# Designing a minibinder for a DUF995 domain-containing protein

The target is a DUF995 domain-containing protein from Rhodobacterales, or possibly one domain of it.

Target sequence: MYFRKSIYLVGFVAATTFGATTLHADPKPKNTKATDSQTVANFYAGTSRLWKSCKPGGVYLGGGWEAQAYCKRKSESVSVGKWSVKRGVLCIDLVHYWQQGDGVGSKPNDDRECIAHITDADGQIWRSWNDDGDWWRLQAVKDDKGAAKGFKLKSKVTRLRKKLGV

Its site is rich in lysine and arginine, and runs along a helix and onto neighbouring loops and strands. The binder is a 67-residue helical miniprotein that meets this positive surface with its acidic second helix.

Starting binder: NSAFLFLLNGLEETLRKHIKKMEELQEKARNAKGASPDEIEDIVLEVGDFFEDLTMDLEEVIEEAQQ

Predicted structure:
């Protein structure tokens, strides 16, 4: 069994107080079933997922299944698409846009982000990214540093979409 | 204590970094009399963009202080 030590999502103070168990990915919990897709959708709709690889960056998951994202690394991009949930698996499909000379570059995302959700016998929901074998307890948005209520980067997305005409 | 003072100094530095941009935005808003709806929307979006940058920097300062 591979136990991958991921970046700890809980801040330094919480990590030192609770030890390693709240900061570990776990193997897949036993006696689980796929989380009801409407339950997953209700949890994510109207929230943003933050991307640590961008400074800043993240994706907004709208209540109408729209997805909009912003990412800045060396340059900035904006992304537009949709999200969906099937059998507890949330996937995000985006087209990325960026300034390219006098025009606009675009590319569909090749590495689709998907998050599987399962519910254990105690009613605890667990999630795993891109079938990587590591499972994490679902936290309320207010307790999840990788998430935010609402459209976190709305102004950045709107400005860049307007600039690019997309 | 020294940890608390370190946090407050980081917050002050962050706020100072953003004051100049805030002054630029205030001047833009002042000069926008008679601006079209599209021009006003652009200013509002710039203000939102500024707020997003400020919020991110403040969150980073707090996170560093908690390490």
């Amino acid at each position: 069994m591979y136990f991958r030590k991921s970046i700890y999502l809980v801040g330094f103070v919480a990590a030192t107080t609770f030890g390693a168990t709240t900061l570990h990915a776990d193997p897949k919990p036993k006696n689980t079933k796929a989380t009801d897709s409407q339950t997953v959708a209700n949890f994510y709709a109207g929230t943003s997922r933050l991307w640590k690889s961008c400074k800043p960056g993240g994706v907004y998951l709208g209540g109408g299944w729209e997805a909009q994202a912003y990412c800045k690394r060396k340059s900035e991009s904006v992304s537009v698409g949709k999200w969906s949930v099937k059998r507890g698996v949330l996937c995000i499909d985006l087209v990325h846009y960026w300034q390219q000379g006098d025009g606009v570059g675009s590319k569909p995302n090749d590495d689709r982000e998907c998050i599987a959700h399962i519910t254990d016998a105690d009613g605890q929901i667990w999630r795993s990214w891109n079938d990587d074998g590591d499972w994490w307890r679902l936290q309320a948005v207010k307790d999840d540093k990788g998430a935010a209520k609402g459209f976190k980067l709305k102004s950045k997305v709107t400005r860049l979409r307007k600039k690019l005409g997309v | 204590n020294s940890a608390f003072l370190f946090l407050l100094n980081g917050l002050e530095e962050t706020l100072r970094k953003h004051i100049k941009k805030m002054e630029e935005l205030q001047e833009k808003a002042r000069n926008a009399k008679g601006a079209s709806p599209d021009e006003i929307e652009d200013i509002v979006l710039e203000v939102g963009d500024f707020f997003e940058d400020l919020t991110m920097d403040l969150e980073e300062v707090i996170e560093e202080a908690q390490q």

All structures and binding outcomes here come from computation, not measurement. Replacements are always in the binder, and each step is made on, and compared with, the best design so far.

## Helix 2 against the target's helix

Step 1. What do E46D, E52V and E59P do together? The binder's Glu46 rests on target Arg159, and its Glu59 forms a salt bridge with target Lys152. Binder Glu52 lies against the target's Leu153, Ser155 and Lys156, hydrogen bonding to Ser155 and the backbone from Lys154 to Lys156.

Result: Predicted affinity is lower, and no reliable binding arrangement emerges. Valine has no side-chain hydrogen bonds to offer and proline tends to break helices, so either could be responsible.

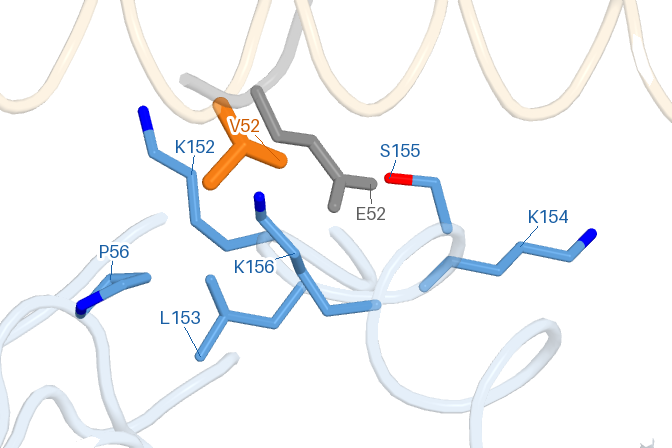
E52V near target Leu153 to Lys156, with the old side chain gray, the new one orange and target residues blue. The close-ups each come from a single predicted structure, whose polar contacts are dashed; the text follows the consensus of the predictions, so the two can differ.

Step 2. How does the binder fare with D42A, L45F and E52L? Asp42 pairs with target Lys162, Leu45 sits against target Thr158 and Arg159, and Glu52 bonds to the target backbone.

Result: It is predicted to bind far more weakly, and its position is uncertain. Lost polar contacts or the bulkier ring could explain this.

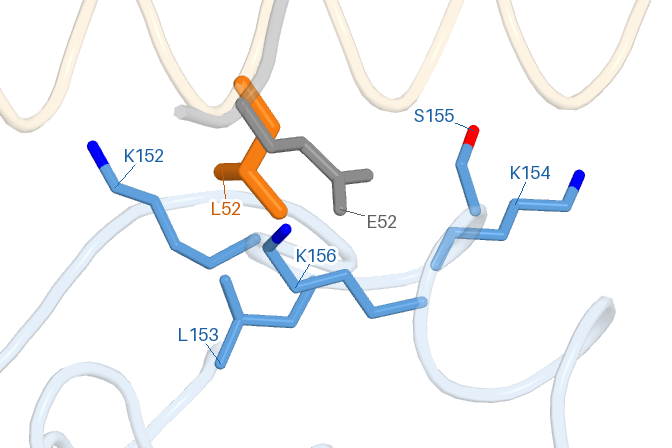
E52L laid onto the earlier design's pose, beside target Lys152 to Lys156.

Step 3. What if E52L comes with Q66Y and Q67I? Unlike Glu52, these glutamines at the binder's tail make no lasting contact with the target.

Result: The predicted effect is strongly negative, with no dependable model of the complex. Suspicion falls on E52L, the only replacement that alters an established contact.

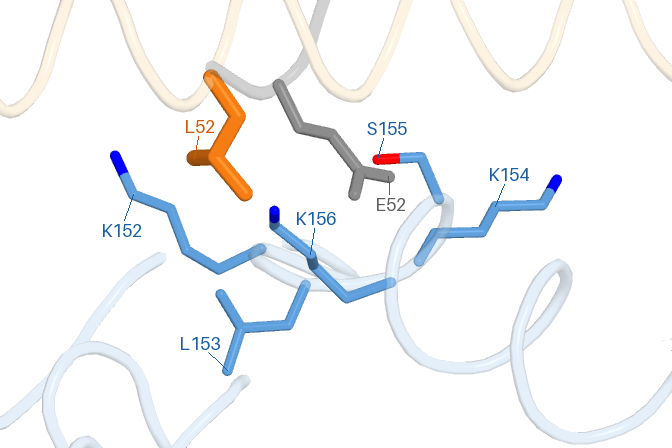
E52L with target Lys152 to Lys156.

Step 4. What does E52R do alone? It puts a long, positive side chain where glutamate accepts hydrogen bonds from the target.

Result: The replacement is predicted to be very harmful, and the binder has no clear placement. Backbone NH groups near the start of a helix favor a negative acceptor. Arginine is a donor, and probably also repels the surrounding lysines.

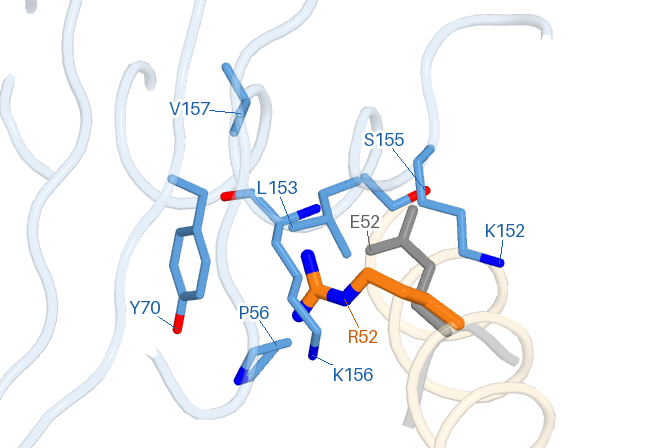
E52R laid onto the earlier design's pose, near target Lys152, Leu153, Ser155 and Lys156.

Step 5. Where do E41L, L45K and D49T lead? Glu41 pairs with target Lys162, Leu45 touches target Thr158 and Arg159, and Asp49 forms salt bridges with target Lys156 and Arg159.

Result: Predicted affinity is much lower, and the docking is unreliable. Removing acids while adding a lysine plausibly spoils the charge match, though no single replacement can be blamed.

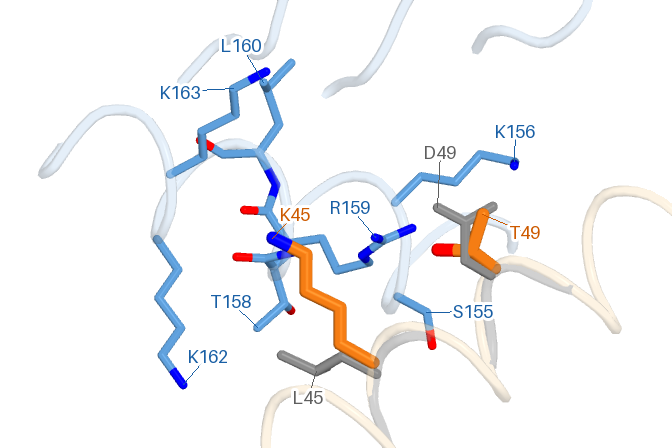
D49T and L45K laid onto the earlier design's pose, near target Lys156, Thr158 and Arg159.

## Along helix 2 to the tail

Step 6. Does E63D make a difference? Glu63, near the end of helix 2, has no persistent partner on the target.

Result: Predicted affinity is essentially unchanged, and the starting design stays. Asp63 just grazes target Lys145, while binder Met56 picks up contact with target Leu153. Keeping the same charge at the margin seems to matter little.

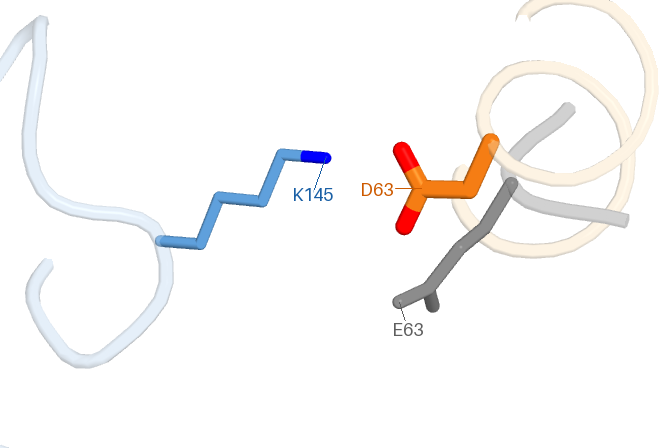
E63D with target Lys145.

Step 7. What follows from E41Q, D42N and Q67K? Glu41 and Asp42 each form a salt bridge with target Lys162, while Gln67 has no regular partner.

Result: The set is predicted to be harmless, but brings no gain and is not kept. Both new amides hydrogen bond to Lys162, and binder Lys67 stays free. Backbone hydrogen bonds appear between binder Asp38 and Lys162 and between binder Asp49 and target Lys156, while binder Glu46 leaves target Arg159. Neutral acceptors can apparently stand in for these acids.

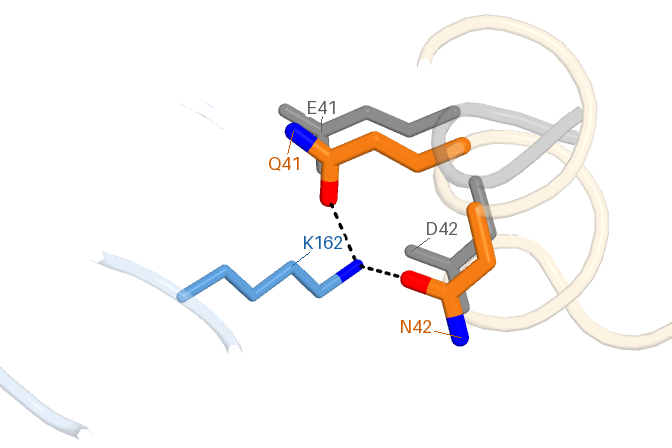
E41Q and D42N with target Lys162.

Step 8. How do G48Y, D49A and D53N play out? Gly48 brushes target Ser155. Asp49 and Asp53 both pair with target Lys156, and Asp49 also reaches target Arg159.

Result: The design is predicted to bind more weakly, with no trustworthy placement. Lys156 loses its acidic partners, and tyrosine may crowd the space over Ser155; these effects cannot be separated.

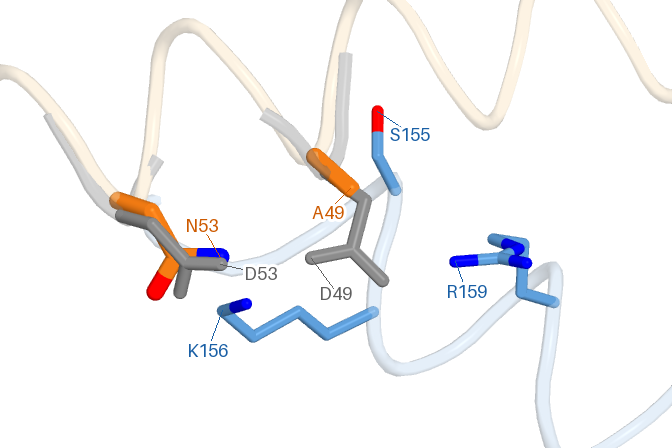
D49A and D53N laid onto the earlier design's pose, with target Ser155, Lys156 and Arg159.

Step 9. What happens with E41R and Q67L? Glu41 is a partner of target Lys162, whereas Gln67 holds nothing.

Result: The predicted effect is large and negative, and the complex is poorly defined. Repulsion between the new arginine and Lys162 is the likeliest cause. That would fit step 7, where a neutral glutamine is tolerated here.

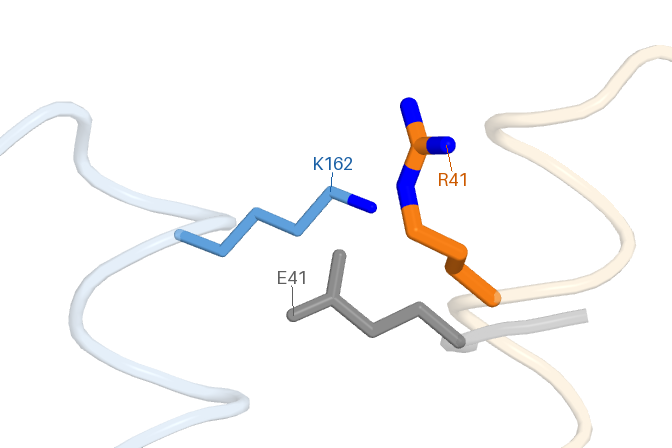
E41R with target Lys162.

Step 10. What do Q66L and Q67F change? They put hydrophobic side chains in place of tail glutamines that have no stable contact with the target.

Result: The predicted effect is neutral, so neither is kept. Neither new residue engages the target, which probably explains the indifference. Elsewhere, binder Met56 adds contact with target Lys152 and Leu153, and binder Asp49 gains a backbone hydrogen bond with target Lys156.

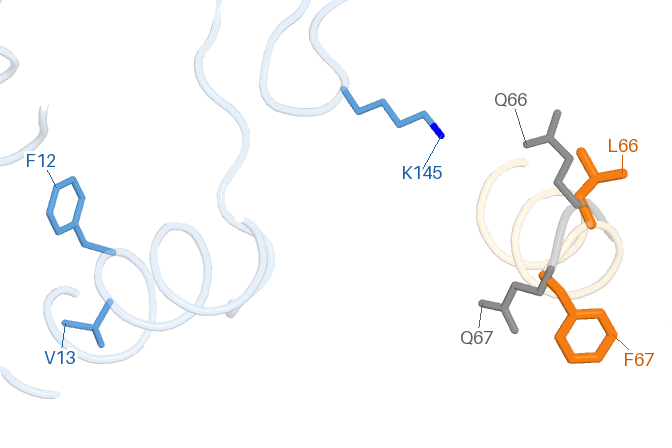
Q66L and Q67F with target Phe12, Val13 and Lys145.

## Opposite the target's Lys156 and Pro56

Step 11. What is the effect of D49S alone? Asp49 lies against target Arg159 and forms salt bridges with it and with target Lys156.

Result: The binder is predicted to bind more tightly, and this becomes the best design so far. Ser49 hydrogen bonds to Lys156 and gives up the salt bridges, so the contacts do not readily explain the gain. Perhaps a small hydroxyl suffices where binder Glu46 and Asp53 already supply charge. Threonine and alanine appear here only alongside other replacements, so their own effects are unknown.

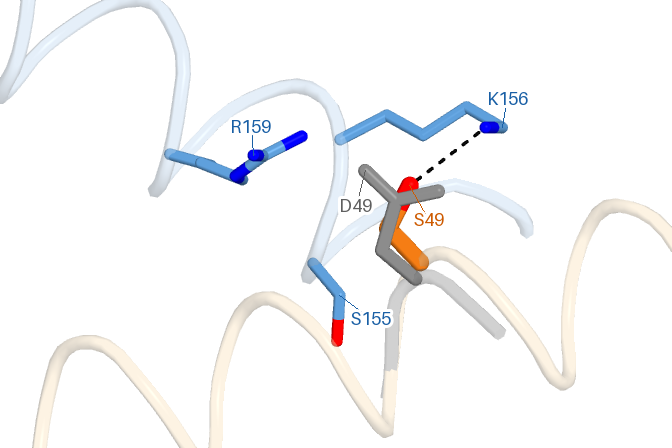
D49S with target Ser155, Lys156 and Arg159.

Step 12. How does the Ser49 design respond to E46W, G48H and E52Y? Glu46 now has a salt bridge with target Arg159, Gly48 skims target Ser155, and Glu52 retains its bonds to the target backbone.

Result: Together they are predicted to be very harmful, leaving no convincing bound structure. The rings probably crowd the target's helix, and none reproduces the charge of the lost glutamates.

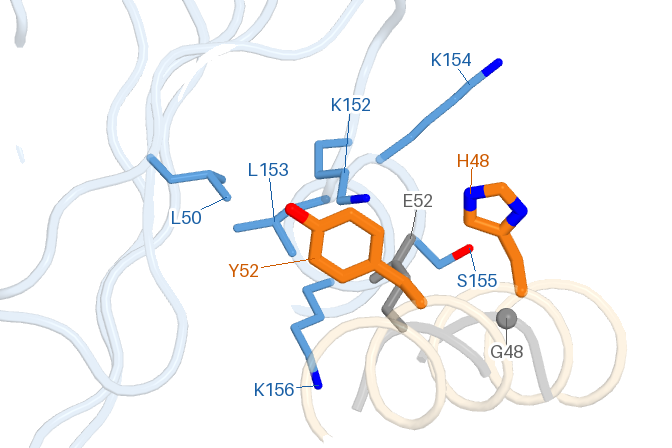
E52Y and G48H laid onto the earlier design's pose, near target Lys152 to Lys156.

Step 13. What comes of E12A and M56W? Glu12, on helix 1, has no sustained target contact. Met56 lies against the target's Leu50 and Pro56.

Result: The predicted effect is strongly positive, and both are carried forward. Binder Trp56 covers the target's Leu50, Lys52, Pro56 and Gly57, while Ala12 stays out of the interface. Binder Glu63 gains a salt bridge with target Lys52, and binder Gln66 a hydrogen bond to target Lys145. A broad indole ring suits a surface of proline and glycine, making Trp56 the likelier contributor, although both replacements arrive together.

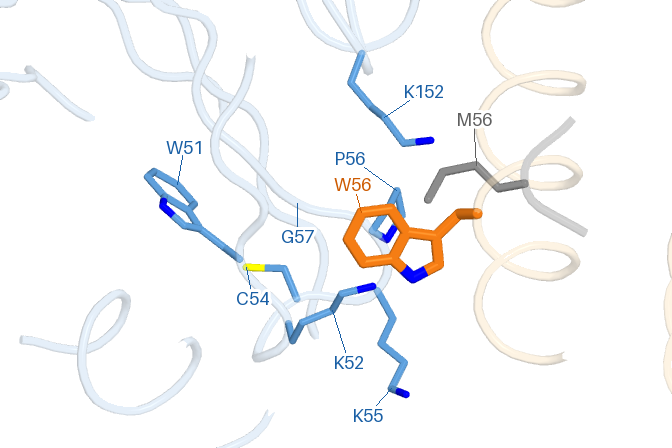
M56W with target Trp51, Lys52, Pro56 and Gly57.

Step 14. What does W56I do, with Ala12 left in place? The tryptophan spans the target's Leu50, Lys52, Pro56 and Gly57.

Result: Predicted affinity is lower, so Trp56 stays. Isoleucine reaches only Pro56. The binder's Glu60, Glu63 and Gln66 lose their links to target Lys55, Lys52 and Lys145, respectively, although binder Asp38 and Glu41 add contact with target Lys162. With both methionine and isoleucine covering less, the ring's breadth appears to count beyond hydrophobicity alone, perhaps by seating this end of helix 2.

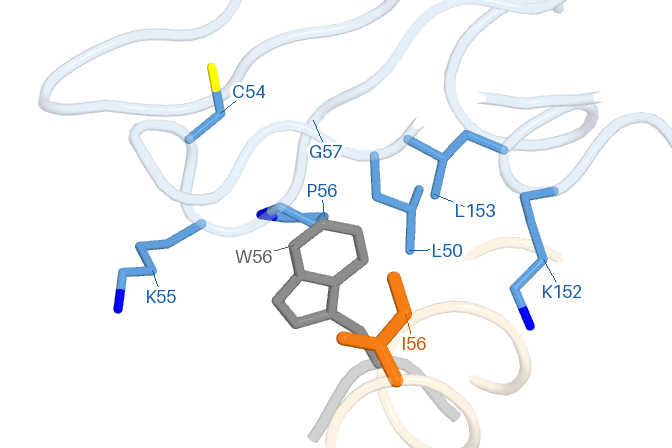
W56I with target Leu50, Lys55, Pro56 and Gly57.

## From the target's Lys152 to Lys162

Step 15. What does E52L do by itself in the Trp56 design? Glu52 still nestles against target Leu153, Ser155 and Lys156, bonding to Ser155 and the nearby backbone.

Result: The design is predicted to bind much more weakly, and no reliable complex forms in the model. Leucine offers similar bulk without the carboxylate, which suggests that the charge and hydrogen bonds are what matter. This replacement could account for steps 2 and 3 as well.

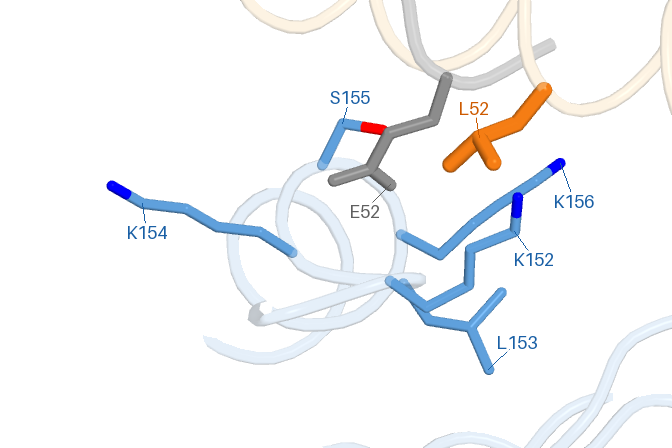
E52L among target Lys152 to Lys156.

Step 16. And if E46Y accompanies E52L? Glu46 leans on target Arg159, while Glu52 holds the backbone around target Ser155.

Result: Predicted affinity is again far lower, with the binder's position in doubt. Tyrosine can stack on arginine, but there is no sign that it compensates for losing Glu52.

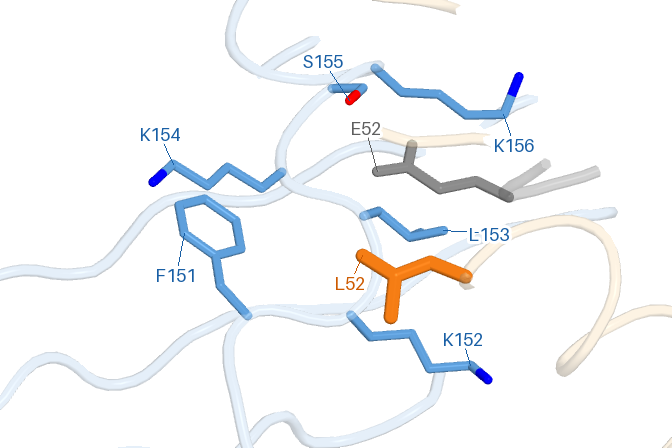
E52L laid onto the earlier design's pose, with target Phe151 to Lys156.

Step 17. What about D38N, D53R and E59Q? The original acids form salt bridges with the target's Lys162, Lys156 and Lys152, respectively.

Result: The combination is predicted to be very harmful, and the docking cannot be trusted. Arginine facing Lys156 is a natural suspect, but the loss of negative charge along the helix may also contribute.

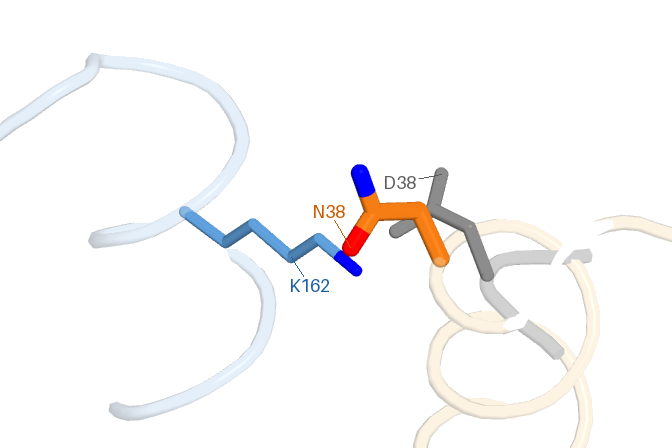
D38N with target Lys162.

Step 18. How do L5E, Q26I and T55D turn out? Leu5 and Gln26, on helix 1, have no lasting target contact, and Thr55 only brushes target Lys152.

Result: The set is predicted to be helpful and is kept. Binder Asp55 forms a salt bridge with Lys152, while Glu5 and Ile26 stay clear of the target. Binder Asp38 gains a backbone hydrogen bond with target Lys162, and Trp56 loses touch with target Leu50. The new charge pair is a plausible reason, though the helix 1 replacements could act through the fold or overall charge.

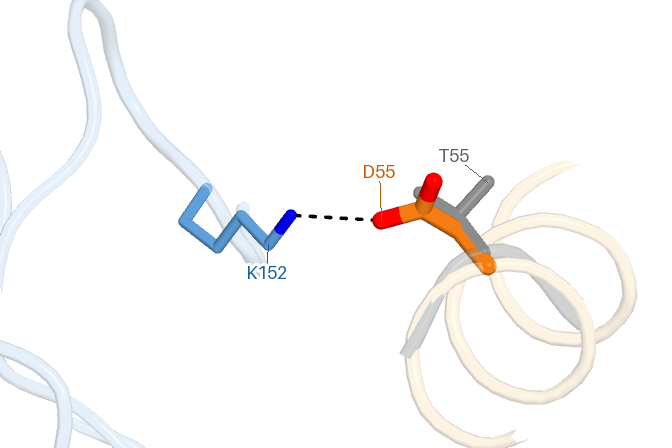
T55D with target Lys152.

## The whole interface

The best design overall carries L5E, E12A, Q26I, D49S, T55D and M56W. It is predicted to bind far more tightly than the starting design, with a confidently modelled interface.

Final binder: NSAFEFLLNGLAETLRKHIKKMEELIEKARNAKGASPDEIEDIVLEVGSFFEDLDWDLEEVIEEAQQ

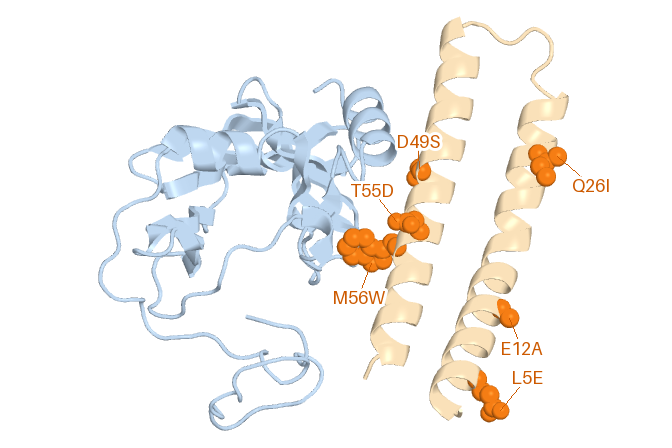
The final complex, with the target pale blue, the binder pale orange and side chains that differ from the start as orange spheres.

The predictions favor an acidic helix with a polar anchor and an aromatic one. Binder position 52 wants glutamate, hydrogen bonded to target Ser155 and the backbone from Lys154 to Lys156. Position 56 wants a broad ring, tryptophan, over target Pro56 and Gly57. At position 49, serine facing target Lys156 is preferred to aspartate.

Around these, the favored design keeps Leu45 against target Thr158 and Arg159 and matches the target's positive charges with acids. Binder Asp38, Glu41 and Asp42 meet Lys162, Glu46 meets Arg159, Asp53 meets Lys156, and Asp55 and Glu59 meet Lys152. Farther along, binder Glu60 and Glu63 reach target Lys55 and Lys52. Amides are tolerated at 41 and 42, and the tail, as tested before Gln66 finds target Lys145, accepts hydrophobic residues without benefit.

The predictions argue most clearly against leucine or arginine at 52 and against trading Trp56 for isoleucine. Less directly, since these come in combinations, they discourage positive residues at 41, 45 and 53, bulky rings at 48, and proline within helix 2.